Target, a GAF domain-containing protein from Chloroflexota: MTVVLERLQPSQLQTAQVDIRVRVTSQVNITPFVARQKVNVLMLDKVGNLLHGGEPEMVLSDRLYWRVPVLLSTPSRGLLGQVGAILVNARTGETVADDTTLQDIADHAQRLFASSAL

Starting minibinder: QVVFYNPDDPDVNTAEPYKEFFRKLAKKKLEDLSDKEIKKAIREFVKEQFKGASENDIDEDVDLLFEKKDSLMARLAKIKDLDTFNFYDPNQ

Folding the sequences together gives this model.
Amino acid sequence: MTVVLERLQPSQLQTAQVDIRVRVTSQVNITPFVARQKVNVLMLDKVGNLLHGGEPEMVLSDRLYWRVPVLLSTPSRGLLGQVGAILVNARTGETVADDTTLQDIADHAQRLFASSAL
Amino acid sequence: QVVFYNPDDPDVNTAEPYKEFFRKLAKKKLEDLSDKEIKKAIREFVKEQFKGASENDIDEDVDLLFEKKDSLMARLAKIKDLDTFNFYDPNQ
């Protein structure tokens, strides 16, 4: 299980040793499999047929999420690249995506697909 | 028909099997299949594609796919070449 700390920005002019000890007690009701499938369906339903979820990572933000990368692939060429990510609430299974997030993924995927074709 | 899911391969496209399944489902007359029959077909498909998945994971996937079945059929039935770029226009 991978935990990612967001927006940690120490001073650029200093090096330091950081010791972070975190105790999180929360329900994880959504497996990586389900989180990935929720993103797969979201992409096929709302965005495009060449998009799918990748390997989820557990992240701690305001609460525990599965972060599912969104990948662009074709059957003939395989994986072309990552075009975004979707958070899935690890307790409730709610996907965190609004229309702006979905449009940004679509736009990135269009650019990546066009640049990969020739 | 062959399962592409490999839990040890992070690059596997676990959405790919659903594309052909829902395209075929869309070609059938919906009046010939009850909701119960459709849900059973989805469950059999999920179990075949993801044989290592727990019963709870299968149940969650089946419920998700059944909830979205009409939209997925509509989206995927229109695609002639799954190897080409088909992004959805939300205003269509």
């Amino acid at each position: 299980m991978t935990v990612v700390l967001e927006r940690l920005q120490p001073s650029q002019l200093q090096t330091a040793q950081v010791d972070i000890r975190v105790r999180v007690t929360s329900q994880v009701n959504i497996t990586p499999f389900v989180a990935r499938q929720k993103v797969n369906v979201l992409m096929l339903d709302k965005v495009g047929n060449l998009l799918h979820g990748g390997e989820p990572e557990m992240v701690l933000s305001d609460r525990l999420y599965w972060r599912v990368p969104v990948l662009l692939s074709t059957p003939s060429r395989g994986l072309l690249g990552q075009v975004g990510a979707i958070l899935v609430n690890a307790r409730t299974g709610e996907t965190v995506a609004d229309d702006t997030t979905l449009q940004d993924i679509a736009d990135h995927a269009q650019r990546l697909f066009a640049s990969s074709a020739l | 028909q062959v399962v592409f899911y490999n839990p040890d391969d992070p690059d596997v496209n676990t959405a790919e099997p659903y594309k052909e399944f829902f395209r075929k489902l869309a070609k059938k007359k919906l009046e010939d299949l009850s909701d119960k029959e459709i849900k059973k077909a989805i469950r059999e498909f999920v179990k075949e594609q993801f044989k290592g998945a727990s019963e709870n994971d299968i149940d969650e996937d089946v419920d998700l796919l059944f909830e979205k079945k009409d939209s997925l059929m509509a989206r995927l039935a229109k695609i002639k070449d799954l190897d080409t770029f088909n992004f959805y226009d939300p205003n269509q």

All structures and effects on binding described here were computed, and none was measured.

## Round 1: E16R and Y88W

The E16R/Y88W variant was predicted to bind tighter than the starting design. In a binder loop, Trp88 kept the tyrosine's backbone hydrogen bond with target Val47 and its packing against target Lys46, Val47 and Gly48. It also gained a hydrogen bond to the backbone of target Leu44, plausibly through its indole NH.

In the binder's first helix, Glu16 had only grazed target Pro75, and Arg16 made no stable contact. Trp88 was therefore the likelier contributor, although it was not tested alone and the pose shifted. Both mutations were carried forward.

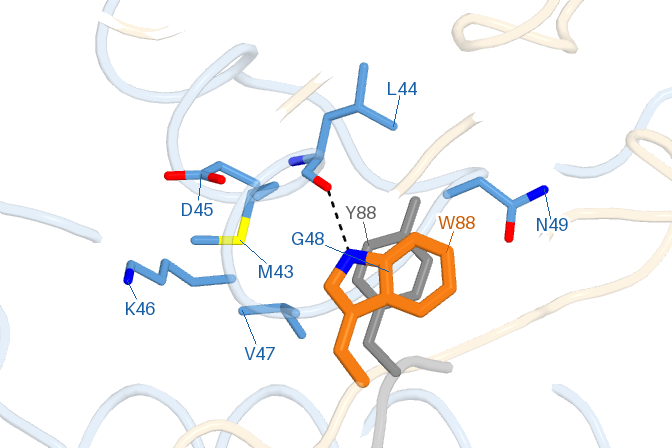
Y88W beside target Leu44 to Gly48, with the old side chain in gray, the new one in orange and target residues in blue. Throughout, dashed lines are the polar contacts of just the one model drawn; a bond that most other predictions lack is treated as absent in the text.

## Round 2: Y5F and K68R

Checked in silico, Y5F with K68R looked like a wash. Binder Tyr5 had hydrogen-bonded to the backbone of target Pro32 and rested against target Phe33 and Arg36. Phe5, lacking the hydroxyl, met target His52 instead. In the binder's third helix, Arg68 preserved the lysine's contact with target Val41 and salt bridge to target Asp45, but lay near the like-charged target Lys46. Neither mutation was kept.

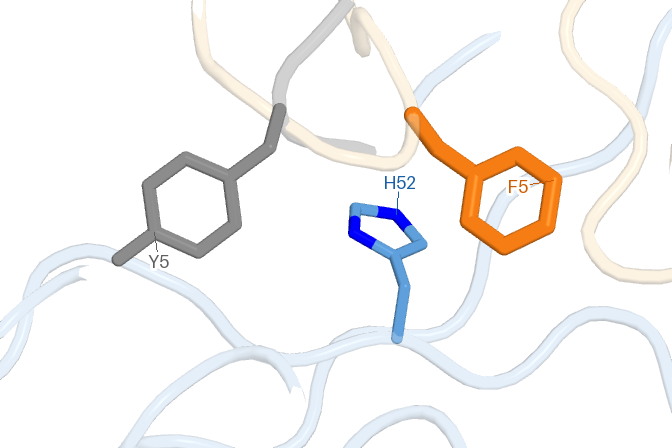
Y5F near target His52, with the old binder laid onto the new pose.

## Round 3: A15F, A53Y and S71E

The binder carrying A15F, A53Y and S71E was predicted to underperform the best design so far by a wide margin. It could not be placed reliably, so its contacts were unknown. Binder Ser71 had hydrogen-bonded to target Asp45, which a glutamate might repel. Aromatic rings might also have crowded the sites of binder Ala15, near target Leu44 and Asn49, and binder Ala53, against target Phe33. All three were discarded.

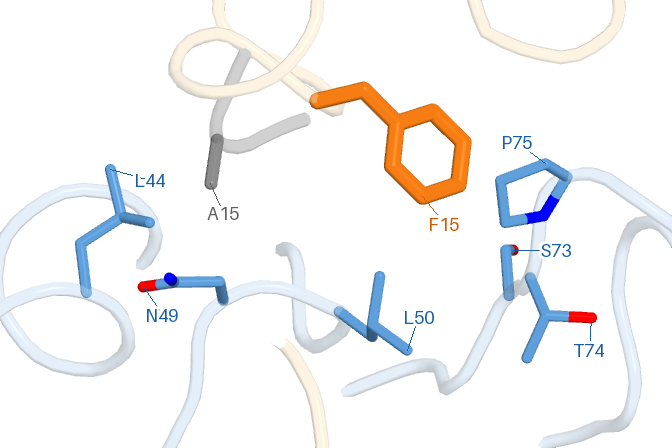
A15F with target Leu44, Asn49, Leu50 and Pro75.

## Round 4: F50I, S71N and F85I

With F50I, S71N and F85I, predicted binding was weaker. Binder Phe85 had reached from its loop across target Asn49, Leu50, Leu51, Ala109, Gln110 and Phe113, whereas the shorter, β-branched Ile85 retained only Leu50 and Phe113. Binder Ile50 still met target Phe33 but lost Gln37. Binder Asn71 hydrogen-bonded to both the side chain and backbone of target Asp45, so reduced packing seemed the likelier cost. The variant was dropped.

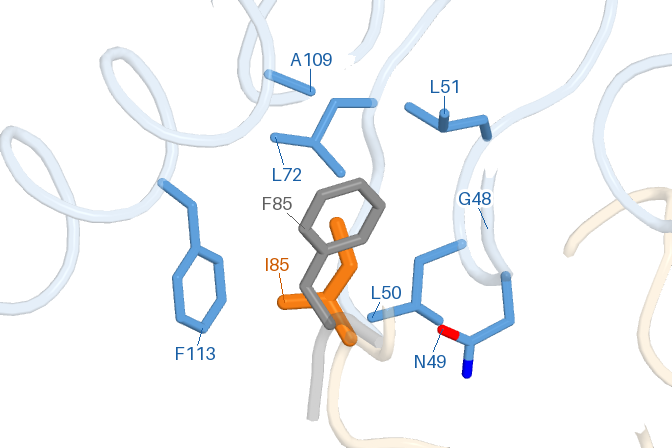
F85I among target Leu50, Leu51, Ala109 and Phe113.

## Round 5: Y5H, L72H and N86F

Y5H, L72H and N86F together looked like a large downgrade in the modelled complex and were not retained. Binder His5 lost the tyrosine's hold on target Pro32, Phe33 and Arg36. In the third helix, binder His72 set a polar ring against target Val41 and Leu44, perhaps a poor substitute for leucine on this nonpolar surface. Binder Phe86 gave up the asparagine's side-chain hydrogen bond to target Asn49 but kept the backbone pairing. The pose also moved, and the effects could not be separated.

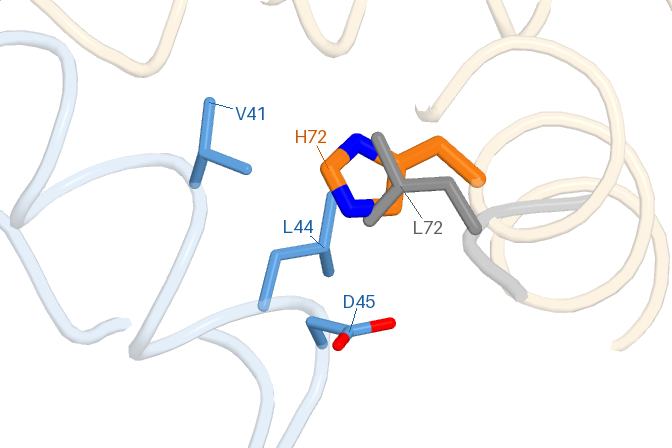
L72H beside target Val41, Leu44 and Asp45.

## Round 6: D61S, F85I and W88L

The D61S/F85I/W88L binder was predicted to underperform the best design so far. Binder Asp61, in the third helix, had lain against target Phe33 and hydrogen-bonded to target Gln37; the shorter serine scarcely reached either. Binder Ile85 again covered only target Leu50 and Phe113. Binder Leu88 kept the backbone pairing with target Val47 but lost the hydrogen bond to target Leu44. Each smaller side chain gave something up, and none was adopted.

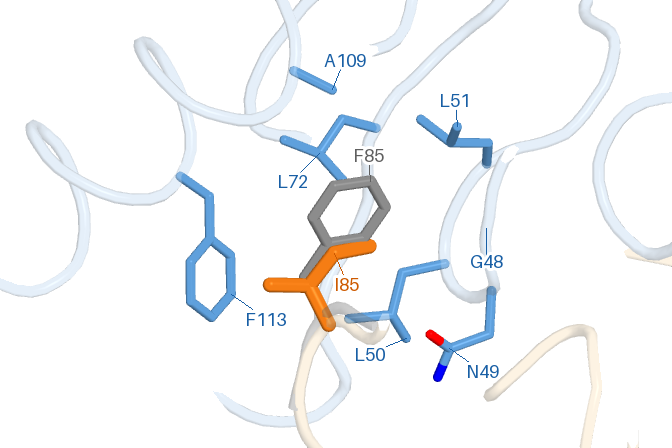
F85I with target Asn49, Leu50, Leu51, Ala109 and Phe113.

## Round 7: S71R, N86V and F87L

Against the best design so far, the S71R/N86V/F87L variant was predicted to bind tighter. Where binder Ser71 had offered a hydrogen bond, Arg71 lay along target Asp45, formed a salt bridge with it and hydrogen-bonded to its backbone. This charge pairing may have outweighed the proximity of target Lys46.

Binder Leu87 added target Ala106 to the phenylalanine's contact with target Gln110. Binder Val86 kept only the backbone pairing with target Asn49, suggesting that the asparagine side chain was dispensable. No mutation was isolated, and all three were carried forward.

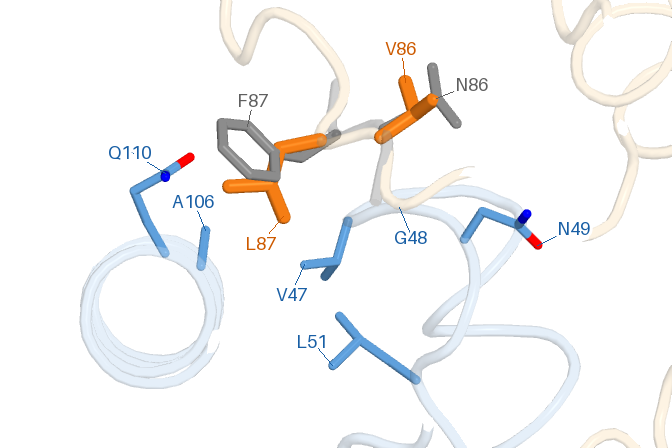
F87L and N86V near target Asn49, Ala106 and Gln110.

## Round 8: F50L and L72E

In silico, F50L with L72E looked like a severe downgrade, and no dependable binding mode emerged. Binder Leu72 had sat against target Leu44, so glutamate would put a charge on a nonpolar patch beside the acidic target Asp45. F50L also removed the binder loop's aromatic contact with target Phe33. Either could have contributed, and both were discarded.

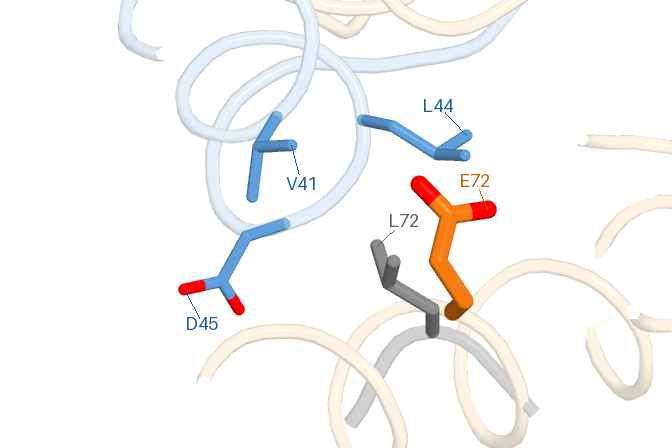
L72E near target Val41, Leu44 and Asp45, with the variant laid onto the earlier design's pose.

## Round 9: T14I and F85L

The T14I/F85L binder was predicted to perform like the best design so far and did not replace it. Neither threonine nor isoleucine at binder position 14 engaged the target steadily. Binder Leu85 lost target Leu72 and Gln110 but held Leu50, Ala109 and Phe113. Unlike isoleucine, it still reached target Ala109, suggesting that shape mattered more here than aromaticity.

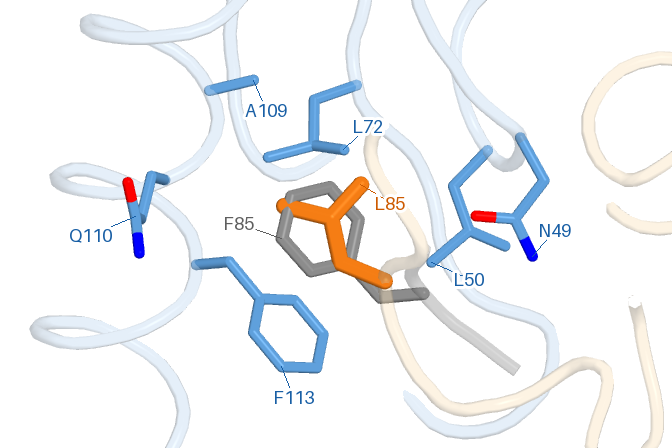
F85L among target Leu50, Leu72, Ala109, Gln110 and Phe113.

## Round 10: T14I, F50H and E60I

With T14I, F50H and E60I, predicted binding was about the same, and none was kept. This time binder Ile14 reached target Asn40 and Leu44, without evident net benefit. Binder His50 preserved the contact with target Phe33, perhaps because it too has a flat ring. Binder Ile60 met target Val34 just as glutamate had, suggesting that this helix position did not need a charge.

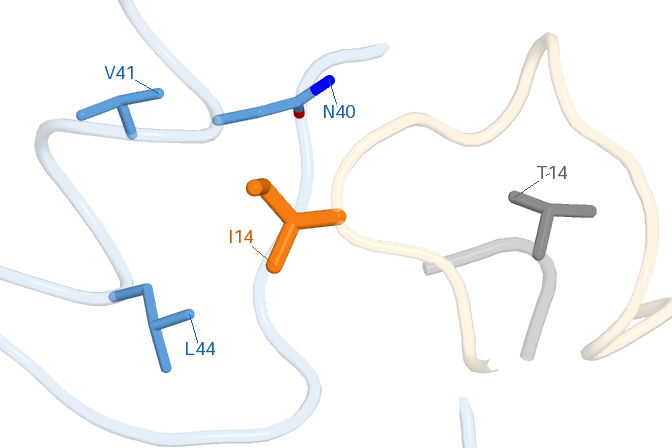
T14I near target Asn40, Val41 and Leu44, with the old binder laid onto the new pose.

## Round 11: R75L and D81P

R75L with D81P looked like a major downgrade when modelled, yielding no trustworthy pose. Binder Arg75, in the third helix, had hydrogen-bonded to the backbone of target Asp45, which a leucine side chain cannot do. Binder Asp81 had only brushed target Asn49, but proline could have distorted the loop leading to binder residues 85 to 88. Both were dropped.

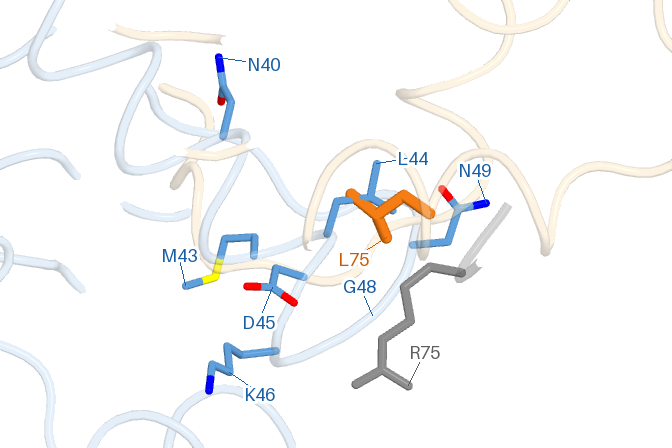
R75L near target Leu44, Asp45 and Lys46, with the variant laid onto the earlier design's pose.

## Round 12: N13Y, A15S and K19V

The binder with N13Y, A15S and K19V was predicted to underperform the best design so far. Binder Tyr13 gained contact with target Arg36 and a backbone hydrogen bond to target His52, while binder Ser15 bonded to the backbone of target Asn49. The original residues had made little contact. However, binder Val19 lost the lysine's hydrogen bond to target Asn49, and binder Leu82 lost its backbone bond to the same residue. The pose shifted, and the new contacts apparently did not compensate. The variant was set aside.

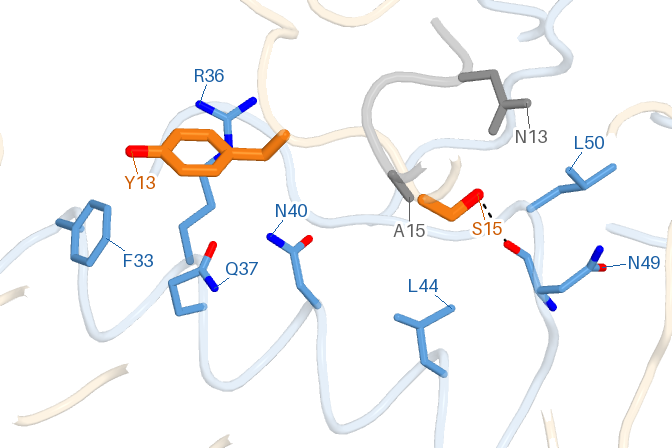
N13Y and A15S near target Arg36 and Asn49, with the old binder laid onto the new pose.

## Round 13: F50K and D81Q

The F50K/D81Q variant was predicted to bind far more weakly, and its position on the target was unresolved. Lysine replaced the binder's ring against target Phe33 with a flexible, charged chain. Since binder Asp81 had made so little contact, F50K was the likelier cause, although position 81 had also changed in the poorly performing round 11 variant. Neither mutation was kept.

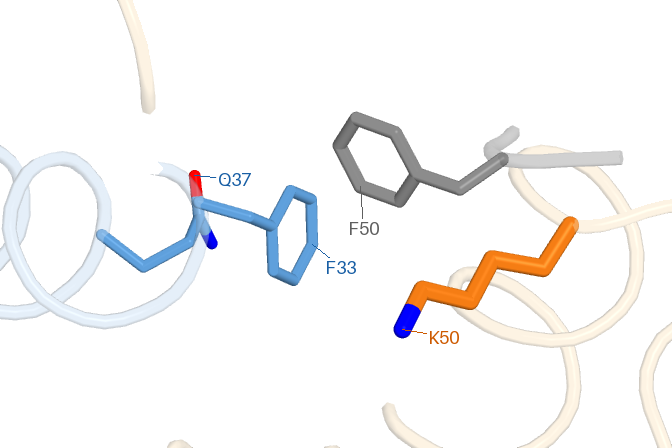
F50K near target Phe33 and Gln37, with the variant laid onto the earlier design's pose.

## Round 14: L72Y and D83A

Checked in silico, L72Y with D83A looked like a large downgrade and was discarded. Binder Tyr72 kept target Leu44 and added Val41, while binder Ala83 touched target Pro75 as aspartate had. These contacts did not explain the decline. Still, histidine, glutamate and tyrosine at binder position 72 had each accompanied a large predicted loss, suggesting a preference for a compact aliphatic side chain.

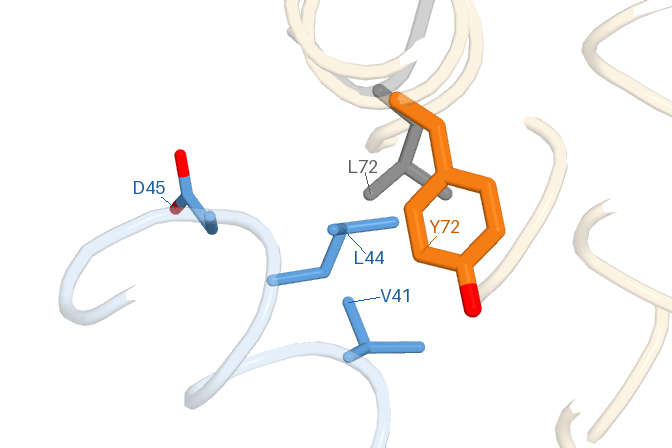
L72Y beside target Val41, Leu44 and Asp45.

## Round 15: K19V and L76A

The K19V/L76A binder was predicted to perform like the best design so far, which was retained. Binder Ala76 lost the leucine's contact with target Leu44. Binder Val19 gave up the hydrogen bond to target Asn49 but now touched Leu44, possibly compensating. The salt bridge between binder Lys68 and target Asp45 also disappeared. K19V alone was thus unlikely to account for round 12.

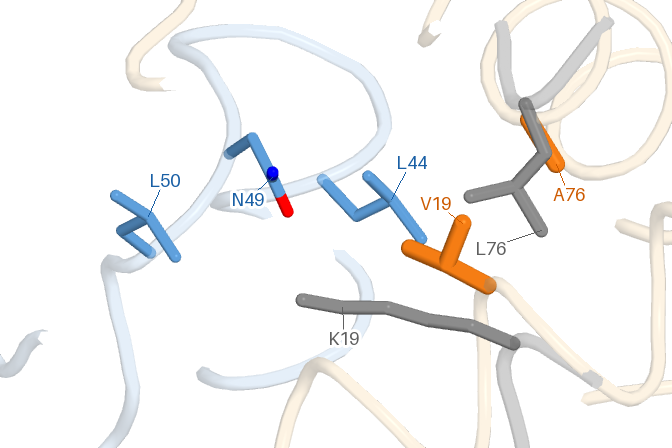
K19V and L76A near target Leu44, Asn49 and Leu50.

## Round 16: L64H and R71Y

With L64H and R71Y, predicted binding was much weaker. Binder Tyr71 hardly reached target Asp45, forfeiting the arginine's salt bridge and backbone hydrogen bond. Binder His64, in the same helix, kept the leucine's contacts with target Lys38 and Val41 but lost Gln37. Both the lost charge pairing and the more polar residue beside target Val41 could have contributed. Neither mutation was adopted.

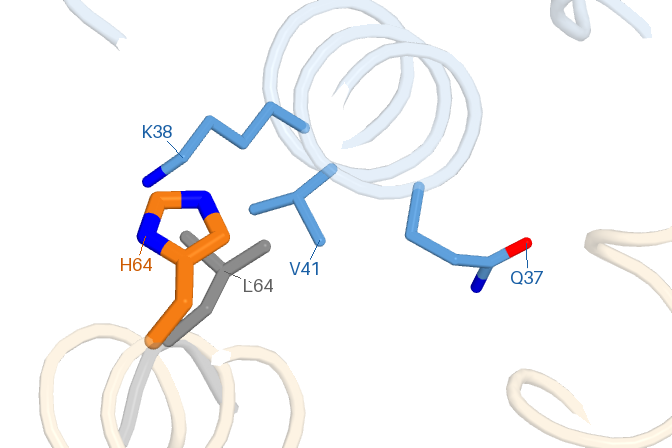
L64H beside target Gln37, Lys38 and Val41.

## Final design and target preferences

The best design overall came from round 7 and carried E16R, S71R, N86V, F87L and Y88W. It had a confidently modelled interface and was predicted to bind better than the starting design.

Final sequence: QVVFYNPDDPDVNTARPYKEFFRKLAKKKLEDLSDKEIKKAIREFVKEQFKGASENDIDEDVDLLFEKKDRLMARLAKIKDLDTFVLWDPNQ

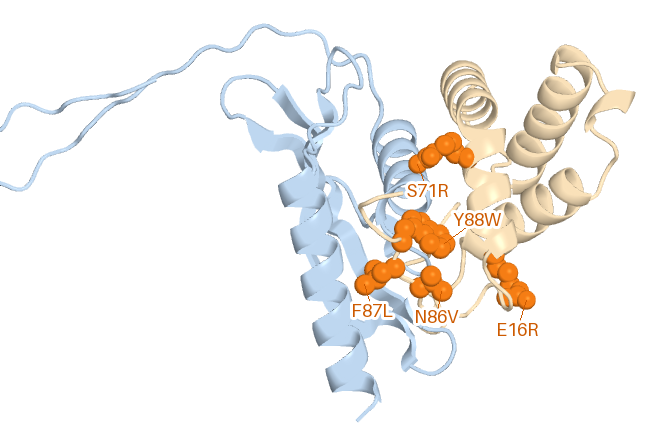
The final complex, with the target in pale blue, the binder in pale orange and side chains that differ from the start as orange spheres.

Because mutations were always combined, individual preferences remained inferences. Along the target surface from Phe33 to Asp45, the predictions favored a ring at binder position 50 against target Phe33 and binder Asp61 hydrogen-bonded to target Gln37. They also favored leucines at binder positions 64 and 72 against target Val41 and Leu44, and arginines at binder positions 71 and 75 directed at target Asp45 and its backbone.

In the binder's C-terminal loop, the predictions favored backbone pairing of Val86 and Trp88 with target Asn49 and Val47, with the tryptophan also bonding to the backbone of target Leu44. Phenylalanine or leucine at binder position 85 suited target Leu50, Ala109 and Phe113, and binder Leu87 suited target Ala106 and Gln110.

Binder positions 14 and 60 appeared tolerant. The predictions argued against acidic residues near target Asp45, polar or bulky replacements for binder Leu72, non-aromatic residues at binder position 50, isoleucine at binder position 85 and loss of either arginine facing target Asp45.